Researcher: The target is a C-type lysozyme inhibitor domain-containing protein from Fluviicola.

Target sequence: MKKNVLALLSILFLFSCGNNDSVFKKNRNMEFNCENDFKVHFKESTTITNSDSTTTISVSVKSKNLNEEYIMQQVRAASGVKYATKDGKFIFWEHQGEFSFGTEDSTYCLCE

Starting nanobody, numbered sequentially: EVQLVESGGGLVQAGGSLRLSCVASGITLENNMNAWYRQPPGNERDWVATILGSTLWYADSVKGRFTVSRDNAKNTLYLQMNSLEPEDTATYYCWDVSNGIWGQGTLVTVSS

This is the structural model for those sequences.
């Protein structure tokens, strides 16, 4: 192999691959002012790299006694779209145009 | 009727092993988020482990000792518990987070 050909191929390969991984980012953001002075920010970020897809879902919740960010997973639900923390303790649920945040036993925030 | 029924609890000496089973009827566990929780005597329920698809999560206190798994053909969730310690004494509950259904629990007692 000629060194000049390798150098040219390497340069061409670098230019062809020129920092442009096939990366597509899609973000969905929603903010809610909810009952009991809760403020909720839902963020879904999807990154697609060369046909691999990674989705990160976070829910930031602020109230008098709570200021937390929860990493969520979309989980199967009988109706609507449900998101849960890995321990299942906190739920964000879209159902029939309504949104709620809370635990299994308590809804902290209901918004339309 | 929708039911989750745990079994496999009992008395075991420290260092021993148990396998818990949670059989579902009336719902299908496949593709759901399923979790194990435990309630030590006189304490609140603590998260133990979660399975969602091929993703597994564990509480730090059990990581490396416990393994969660699911047999979709038997519609059964499992918790393999190894290297048991007295602090693992608790009633163990399975939970289908997707449908919000809890089992009734199975008692595990680890003696020194």
């Amino acid at each position: 192999m000629k060194k000049n050909v390798l150098a040219l191929l390497s340069i061409l390969f670098l230019f062809s691959c020129g920092n442009n991984d096939s990366v597509f980012k899609k973000n969905r953001n929603m903010e809610f002012n909810c009952e009991n002075d809760f403020k909720v920010h839902f963020k879904e970020s999807t990154t697609i790299t060369n046909s691999d897809s990674t989705t990160t879902i976070s829910v930031s919740v602020k109230s008098k006694n709570l200021n937390e960010e929860y990493i969520m997973q979309q989980v199967r639900a009988a109706s609507g779209v449900k998101y849960a923390t890995k321990d299942g303790k906190f739920i964000f649920w879209e159902h029939q145009g309504e949104f709620s945040f809370g635990t299994e036993d308590s809804t902290y925030c209901l918004c339309e | 009727e929708v039911q989750l029924v745990e079994s496999g609890g009992g008395l075991v000496q420290a260092g021993g092993s148990l396998r818990l089973s949670c059989v579902a009827s009336g719902i299908t566990l496949e593709n759901n988020m399923n979790a194990w929780y435990r309630q030590p005597p006189g304490n609140e329920r603590d998260w133990v482990a979660t399975i969602l698809g091929s993703t597994l999560w564990y509480a730090d206190s059990v990581k490396g000792r416990f393994t969660v798994s699911r047999d979709n053909a038997k519609n059964t969730l499992y918790l393999q518990m190894n290297s048991l310690e007295p602090e693992d004494t608790a009633t163990y509950y399975c939970w289908d987070v997707s449908n919000g259904i809890w089992g009734q629990g199975t008692l595990v007692t680890v003696s020194s």

Modeller: All structures and outcomes here come from a structural model, so they are plausible predictions that no measurement has verified.

Researcher: What does M33F+G100S do to the nanobody?

Modeller: It ranks lower, so the start remains the working design. In CDR1, Met33 lies against target Gln73 and Val75. Phe33 keeps Val75 but trades Gln73 for target Lys86, Asp87 and Gly88. In CDR3, Ser100 hydrogen-bonds to target Lys82. Binder Thr50 and Val97 lose packing, perhaps because the rigid ring crowds the interface, though either mutation could be responsible.

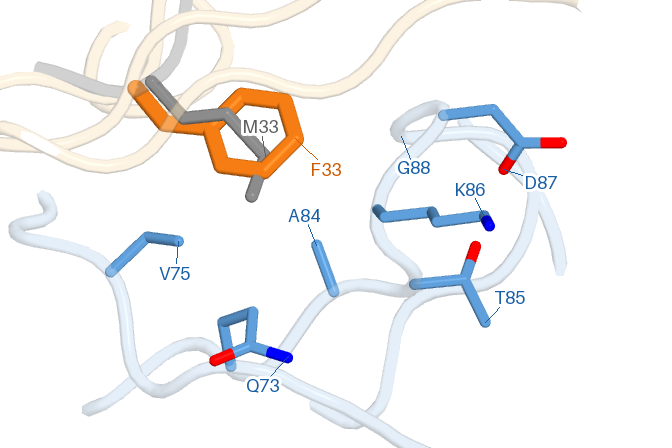
M33F near target Gln73, Val75 and Lys86 to Gly88, with the old side chain gray, the new one orange and target residues blue. In every panel, a dashed line is a polar contact in that particular model; only those that persist from model to model count as bonds in the text.

Researcher: And N32D+G100S?

Modeller: Predicted binding is stronger, and this becomes the working design. Asn32 in CDR1 only grazes target Arg76, whereas the negatively charged Asp32 forms a salt bridge with it. Ser100 merely brushes target Lys82. The charge pair is the likelier cause, but this round cannot separate the mutations.

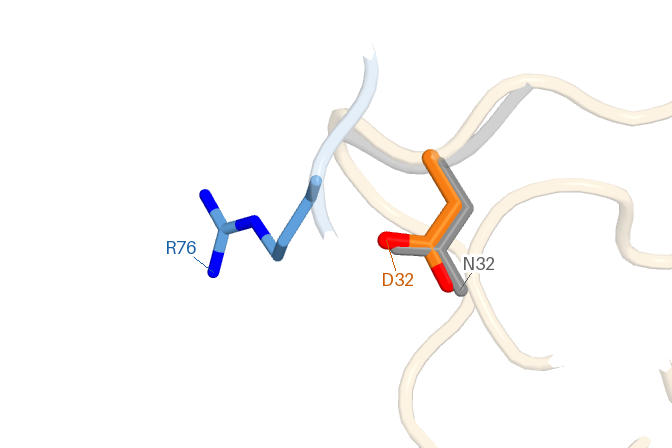
N32D beside target Arg76.

Researcher: What about M33L+N34M?

Modeller: The pair ranks worse. Binder Leu33 retains target Val75 but loses Gln73, while position 34 makes no lasting target contact before or after. Branched leucine may lack methionine's flexible reach, although an indirect effect of Met34 is possible.

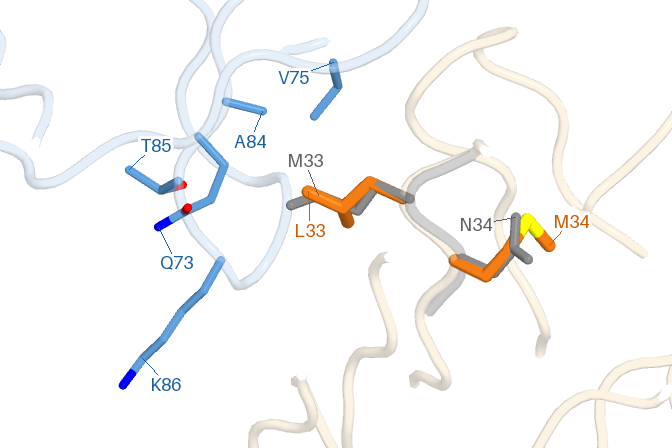
M33L+N34M with target Gln73, Val75 and Ala84 to Lys86.

Researcher: What happens with S98G in CDR3?

Modeller: It is predicted to bind more tightly and is carried forward. Ser98 rests on target Arg76 and hydrogen-bonds to its backbone, while Gly98 bonds through its own backbone to target Lys82. Binder Asp32 exchanges its salt bridge for packing and a hydrogen bond to the Arg76 backbone. Binder Met33 gains target Lys86, though Val97 leaves target Gly88. Removing the side chain seems to let the loops settle more favorably.

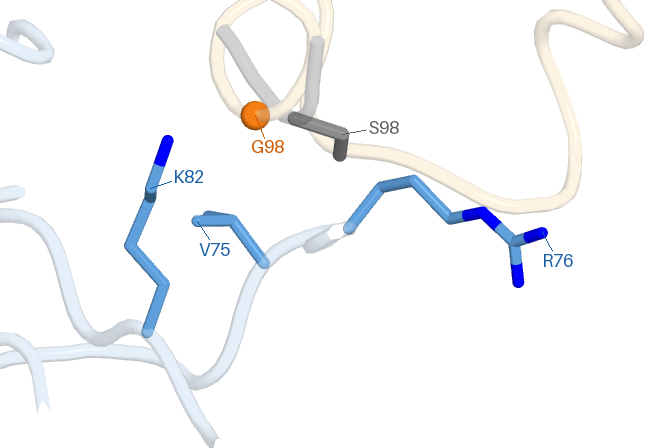
S98G near target Val75, Arg76 and Lys82.

Researcher: How does L52N fare in CDR2?

Modeller: It ranks below the working design. Leu52 packs against target Gln73, but the more polar Asn52 only skims Gln73 and Gln74. Binder Ser100 also loses its packing on target Glu104. Asparagine apparently gives up surface contact without earning a hydrogen bond.

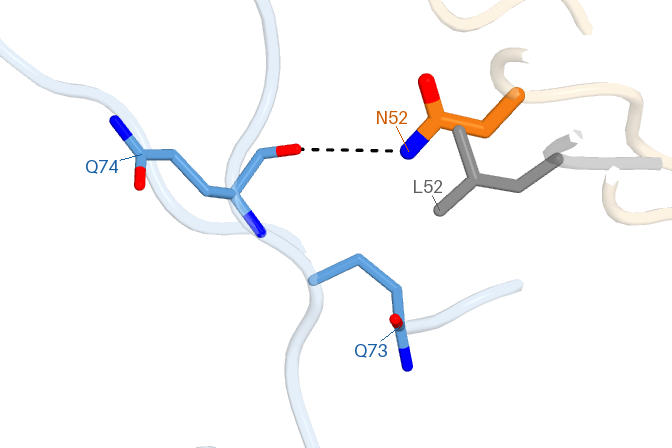
L52N beside target Gln73 and Gln74.

Researcher: And D32R?

Modeller: That mutation is predicted to impair binding. Binder Arg32 keeps the hydrogen bond to the backbone of target Arg76, but brings positive charges close together, so repulsion is a reasonable explanation. Binder Ser100 also switches its hydrogen bond from target Glu104 to Lys82.

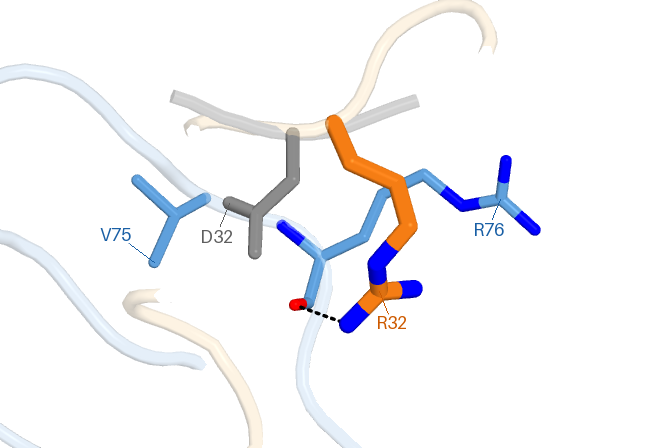
D32R with target Val75 and Arg76.

Researcher: What comes of L52Y+N99D?

Modeller: The variant ranks higher and becomes the working design. Where binder Leu52 packs only on target Gln73, Tyr52 covers Gln73 and Gln74 and hydrogen-bonds to the Gln74 backbone. In CDR3, Asn99's glancing contact with target Arg76 becomes a salt bridge from Asp99. Binder Asp32 and Asp96 now pair with that arginine too, and the Thr28 backbone bonds to it. Both the ring and the acidic cluster plausibly help, but their shares are unknown.

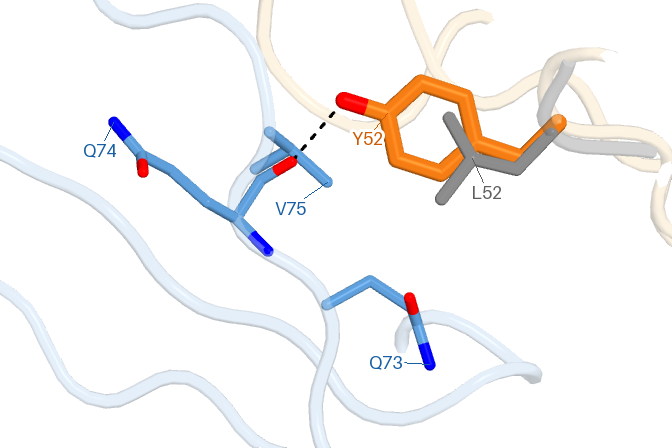
L52Y alongside target Gln73, Gln74 and Val75.

Researcher: What about T50D+G98Q?

Modeller: It ranks far lower, and with no reliable bound structure, the new contacts are unknown. In the working design, Thr50 in CDR2 lies against target Lys86 and hydrogen-bonds to its backbone, while Gly98 bonds to target Lys82. Aspartate might be costly to bury, or glutamine too bulky for the glycine site.

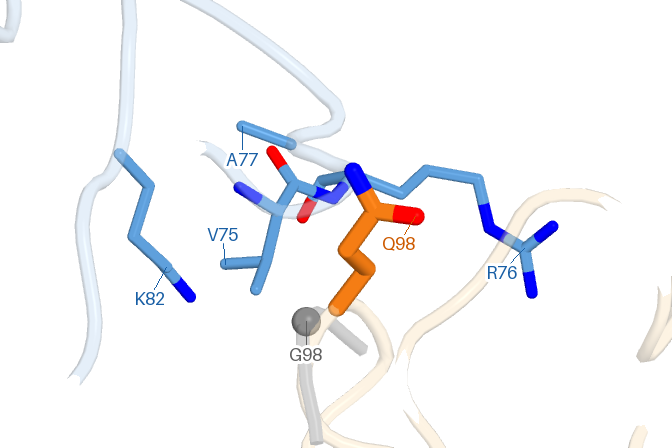
G98Q laid onto the earlier design's pose, near target Val75, Arg76, Ala77 and Lys82.

Researcher: And M33R+Y52F?

Modeller: Predicted binding is much weaker, and the model cannot place the nanobody with confidence. Binder Met33 sits against target Gln73, Val75 and Lys86, so arginine would put a positive charge beside a lysine. Phe52 lacks the hydroxyl that tyrosine can offer the backbone of target Gln74. Either could contribute.

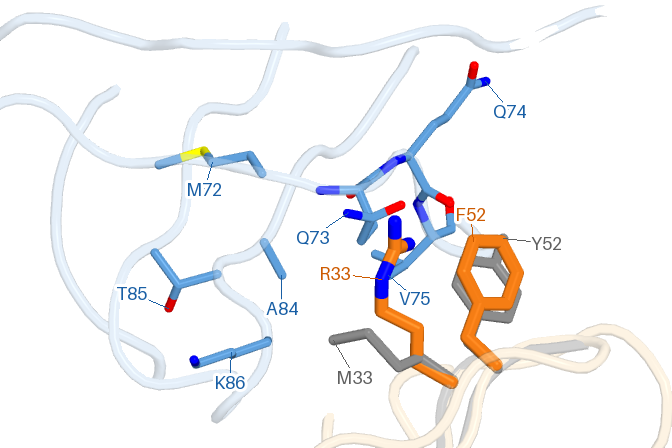
M33R+Y52F superimposed on the earlier design's pose, with target Gln73 to Val75 and Ala84 to Lys86.

Researcher: What does Y52E do alone?

Modeller: It ranks far worse, leaving no trustworthy arrangement to inspect. Glutamate removes the ring that covers target Gln73 and Gln74. Its charged side chain also cannot ordinarily donate a hydrogen bond, which may make it a poor partner for this stretch of backbone.

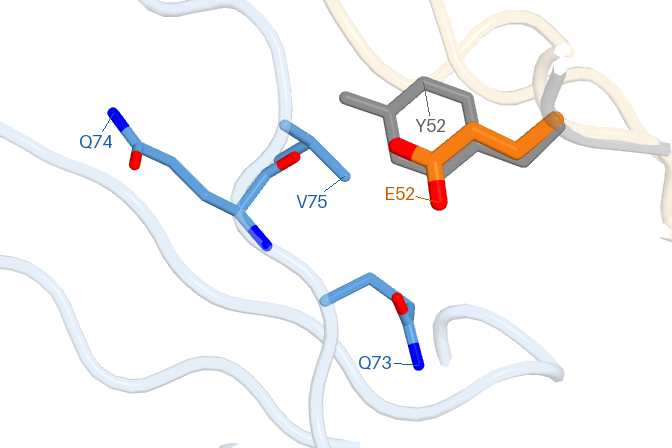
Y52E overlaid on the earlier design's pose, beside target Gln73, Gln74 and Val75.

Researcher: How about N31D+G98S?

Modeller: Together they are predicted to impair binding severely. Asn31 in CDR1 grazes target Arg76, while Asp31 has no steady contact. Binder Ser98 returns to the Arg76 backbone in place of glycine's bond to target Lys82. Binder Asp32 loses its own bond to that backbone, and Tyr52 loses packing on target Gln74. Since this reverses S98G, serine is the likelier cause, perhaps by competing with Asp32.

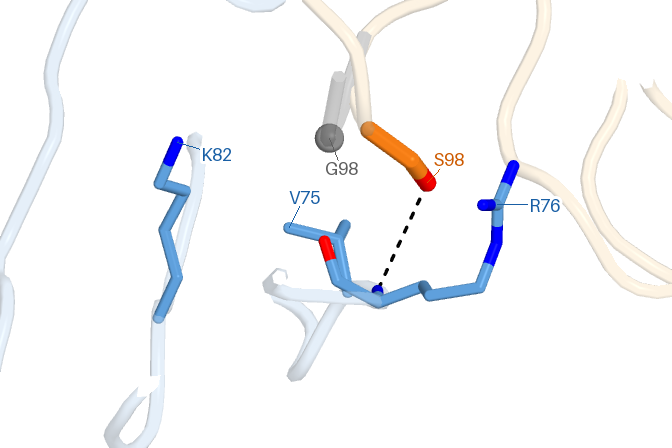
G98S among target Val75, Arg76 and Lys82.

Researcher: What is the result of I27Q+Y52N?

Modeller: The design ranks lower. In CDR1, Gln27 packs against target Arg76, which Ile27 only brushes. Binder Asn52, however, hardly reaches target Gln73, giving up tyrosine's packing and its bond to the Gln74 backbone. That loss probably dominates, in keeping with L52N.

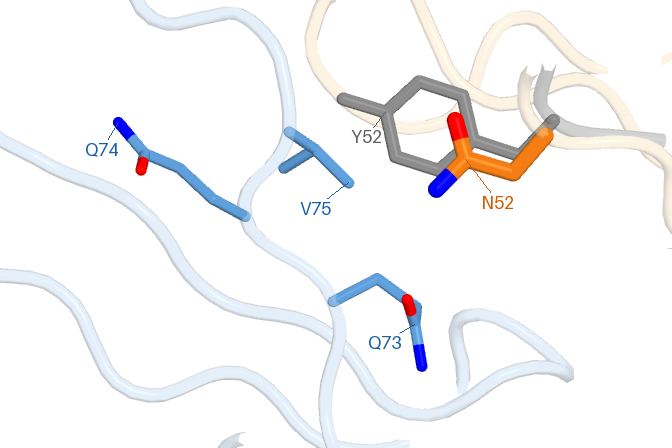
Y52N near target Gln73, Gln74 and Val75.

Researcher: And N31D+Y52Q?

Modeller: It ranks about level with the working design, which stays. Binder Asp31 only skims target Arg76, as Asn31 does. Binder Gln52 loses the ring's packing but preserves the hydrogen bond to the backbone of target Gln74. Glutamine is longer than asparagine and, unlike glutamate, a donor, so that bond may matter more than aromaticity, unless Asp31 masks a loss.

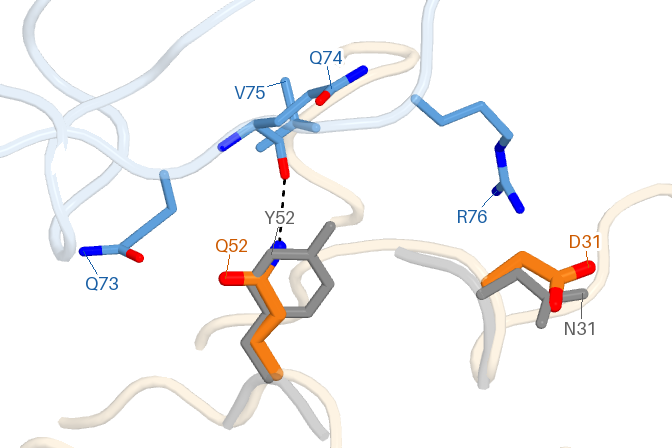
N31D+Y52Q with target Gln73 to Arg76.

Researcher: What does D32Y+G98R give?

Modeller: It is predicted to bind far more weakly, with no dependable placement on the target. Tyr32 removes an acid that pairs with target Arg76. Arg98 adds bulk and positive charge where glycine bonds to target Lys82. Both look unsuited to this basic patch, but neither is tested alone.

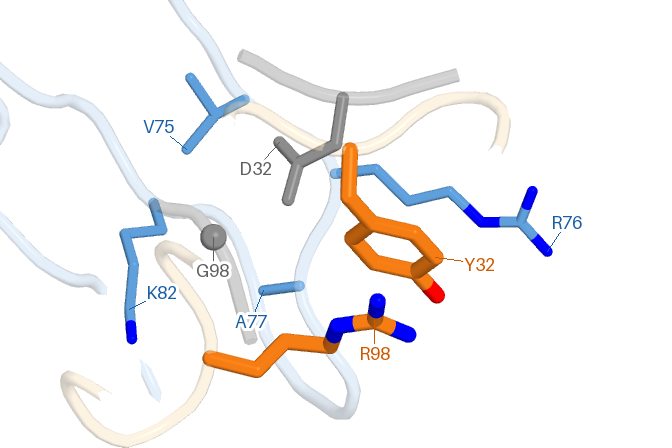
D32Y+G98R laid onto the earlier design's pose, near target Val75, Arg76, Ala77 and Lys82.

Researcher: And Y52W+D99S?

Modeller: The pair ranks much lower, and the bound geometry is uncertain. Binder Ser99 cannot make aspartate's salt bridge to target Arg76. Binder Trp52 can donate a hydrogen bond, but its larger ring may not present it to target Gln74 as tyrosine does. The effects cannot be disentangled.

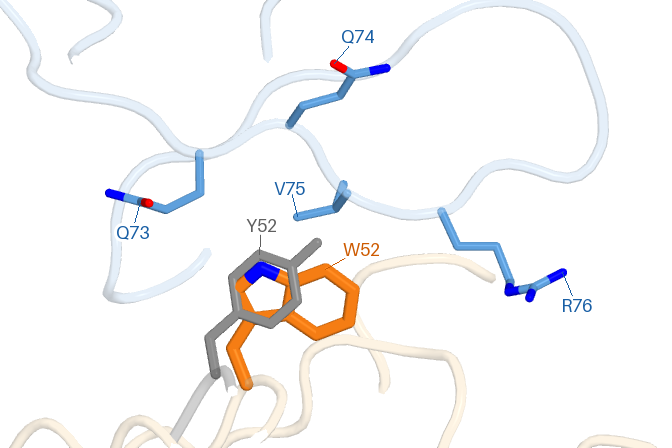
Y52W placed on the earlier design's pose, with target Gln73 to Arg76.

Researcher: What about T28S in CDR1?

Modeller: Predicted binding is essentially unchanged, and Thr28 stays. Both residues hydrogen-bond to target Arg76 through their own backbone, so threonine's methyl group appears dispensable.

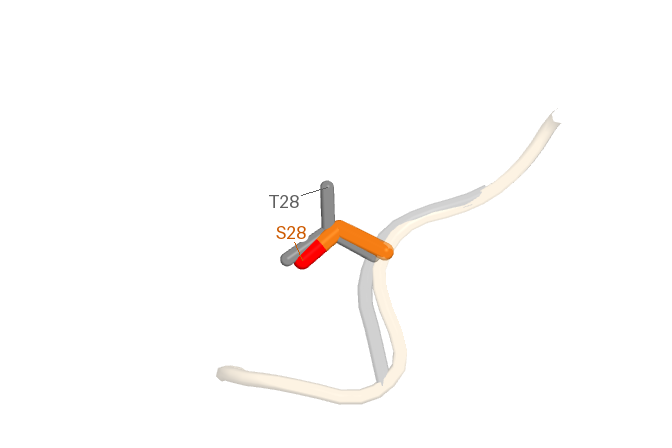
T28S, with no target residue close enough to be drawn.

Researcher: Which design is best overall?

Modeller: The one carrying N32D+L52Y+S98G+N99D+G100S. It ranks far higher than the start, and its interface is confidently modelled.

Final sequence: EVQLVESGGGLVQAGGSLRLSCVASGITLENDMNAWYRQPPGNERDWVATIYGSTLWYADSVKGRFTVSRDNAKNTLYLQMNSLEPEDTATYYCWDVGDSIWGQGTLVTVSS

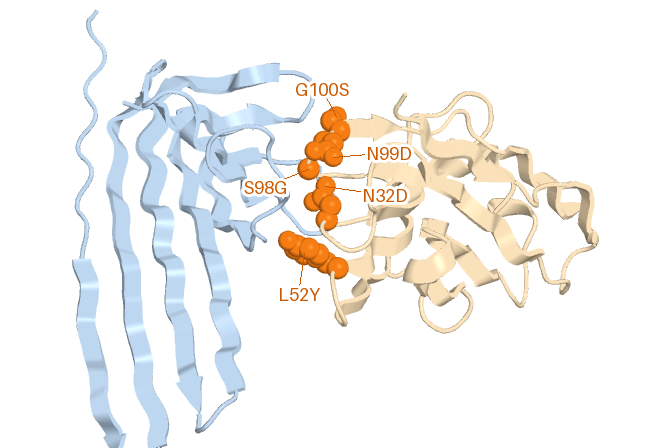
The whole final complex, with the target pale blue, the binder pale orange and side chains that differ from the start as orange spheres.

Researcher: What does this target want from a binder?

Modeller: The predictions favor acids around target Arg76, supplied by binder Asp32, Asp96 and Asp99, and glycine at binder position 98, whose backbone meets target Lys82. Position 52 suits a neutral donor that reaches the backbone of target Gln74, either tyrosine or apparently glutamine. Flexible Met33 spans target Gln73, Val75 and Lys86.

Binder Tyr37, Trp47, Thr50 and Trp57 hold the target's Lys86 and Asp87 loop, while Trp95, Ser100 and Trp102 meet target Glu104. Most of these are never varied, so their importance is inferred from contacts.

The predictions argue against positive charge at binder position 32, asparagine or glutamate at 52, and a side chain at 98. Replacing Met33 also looks unfavorable, although that evidence comes only from paired mutations.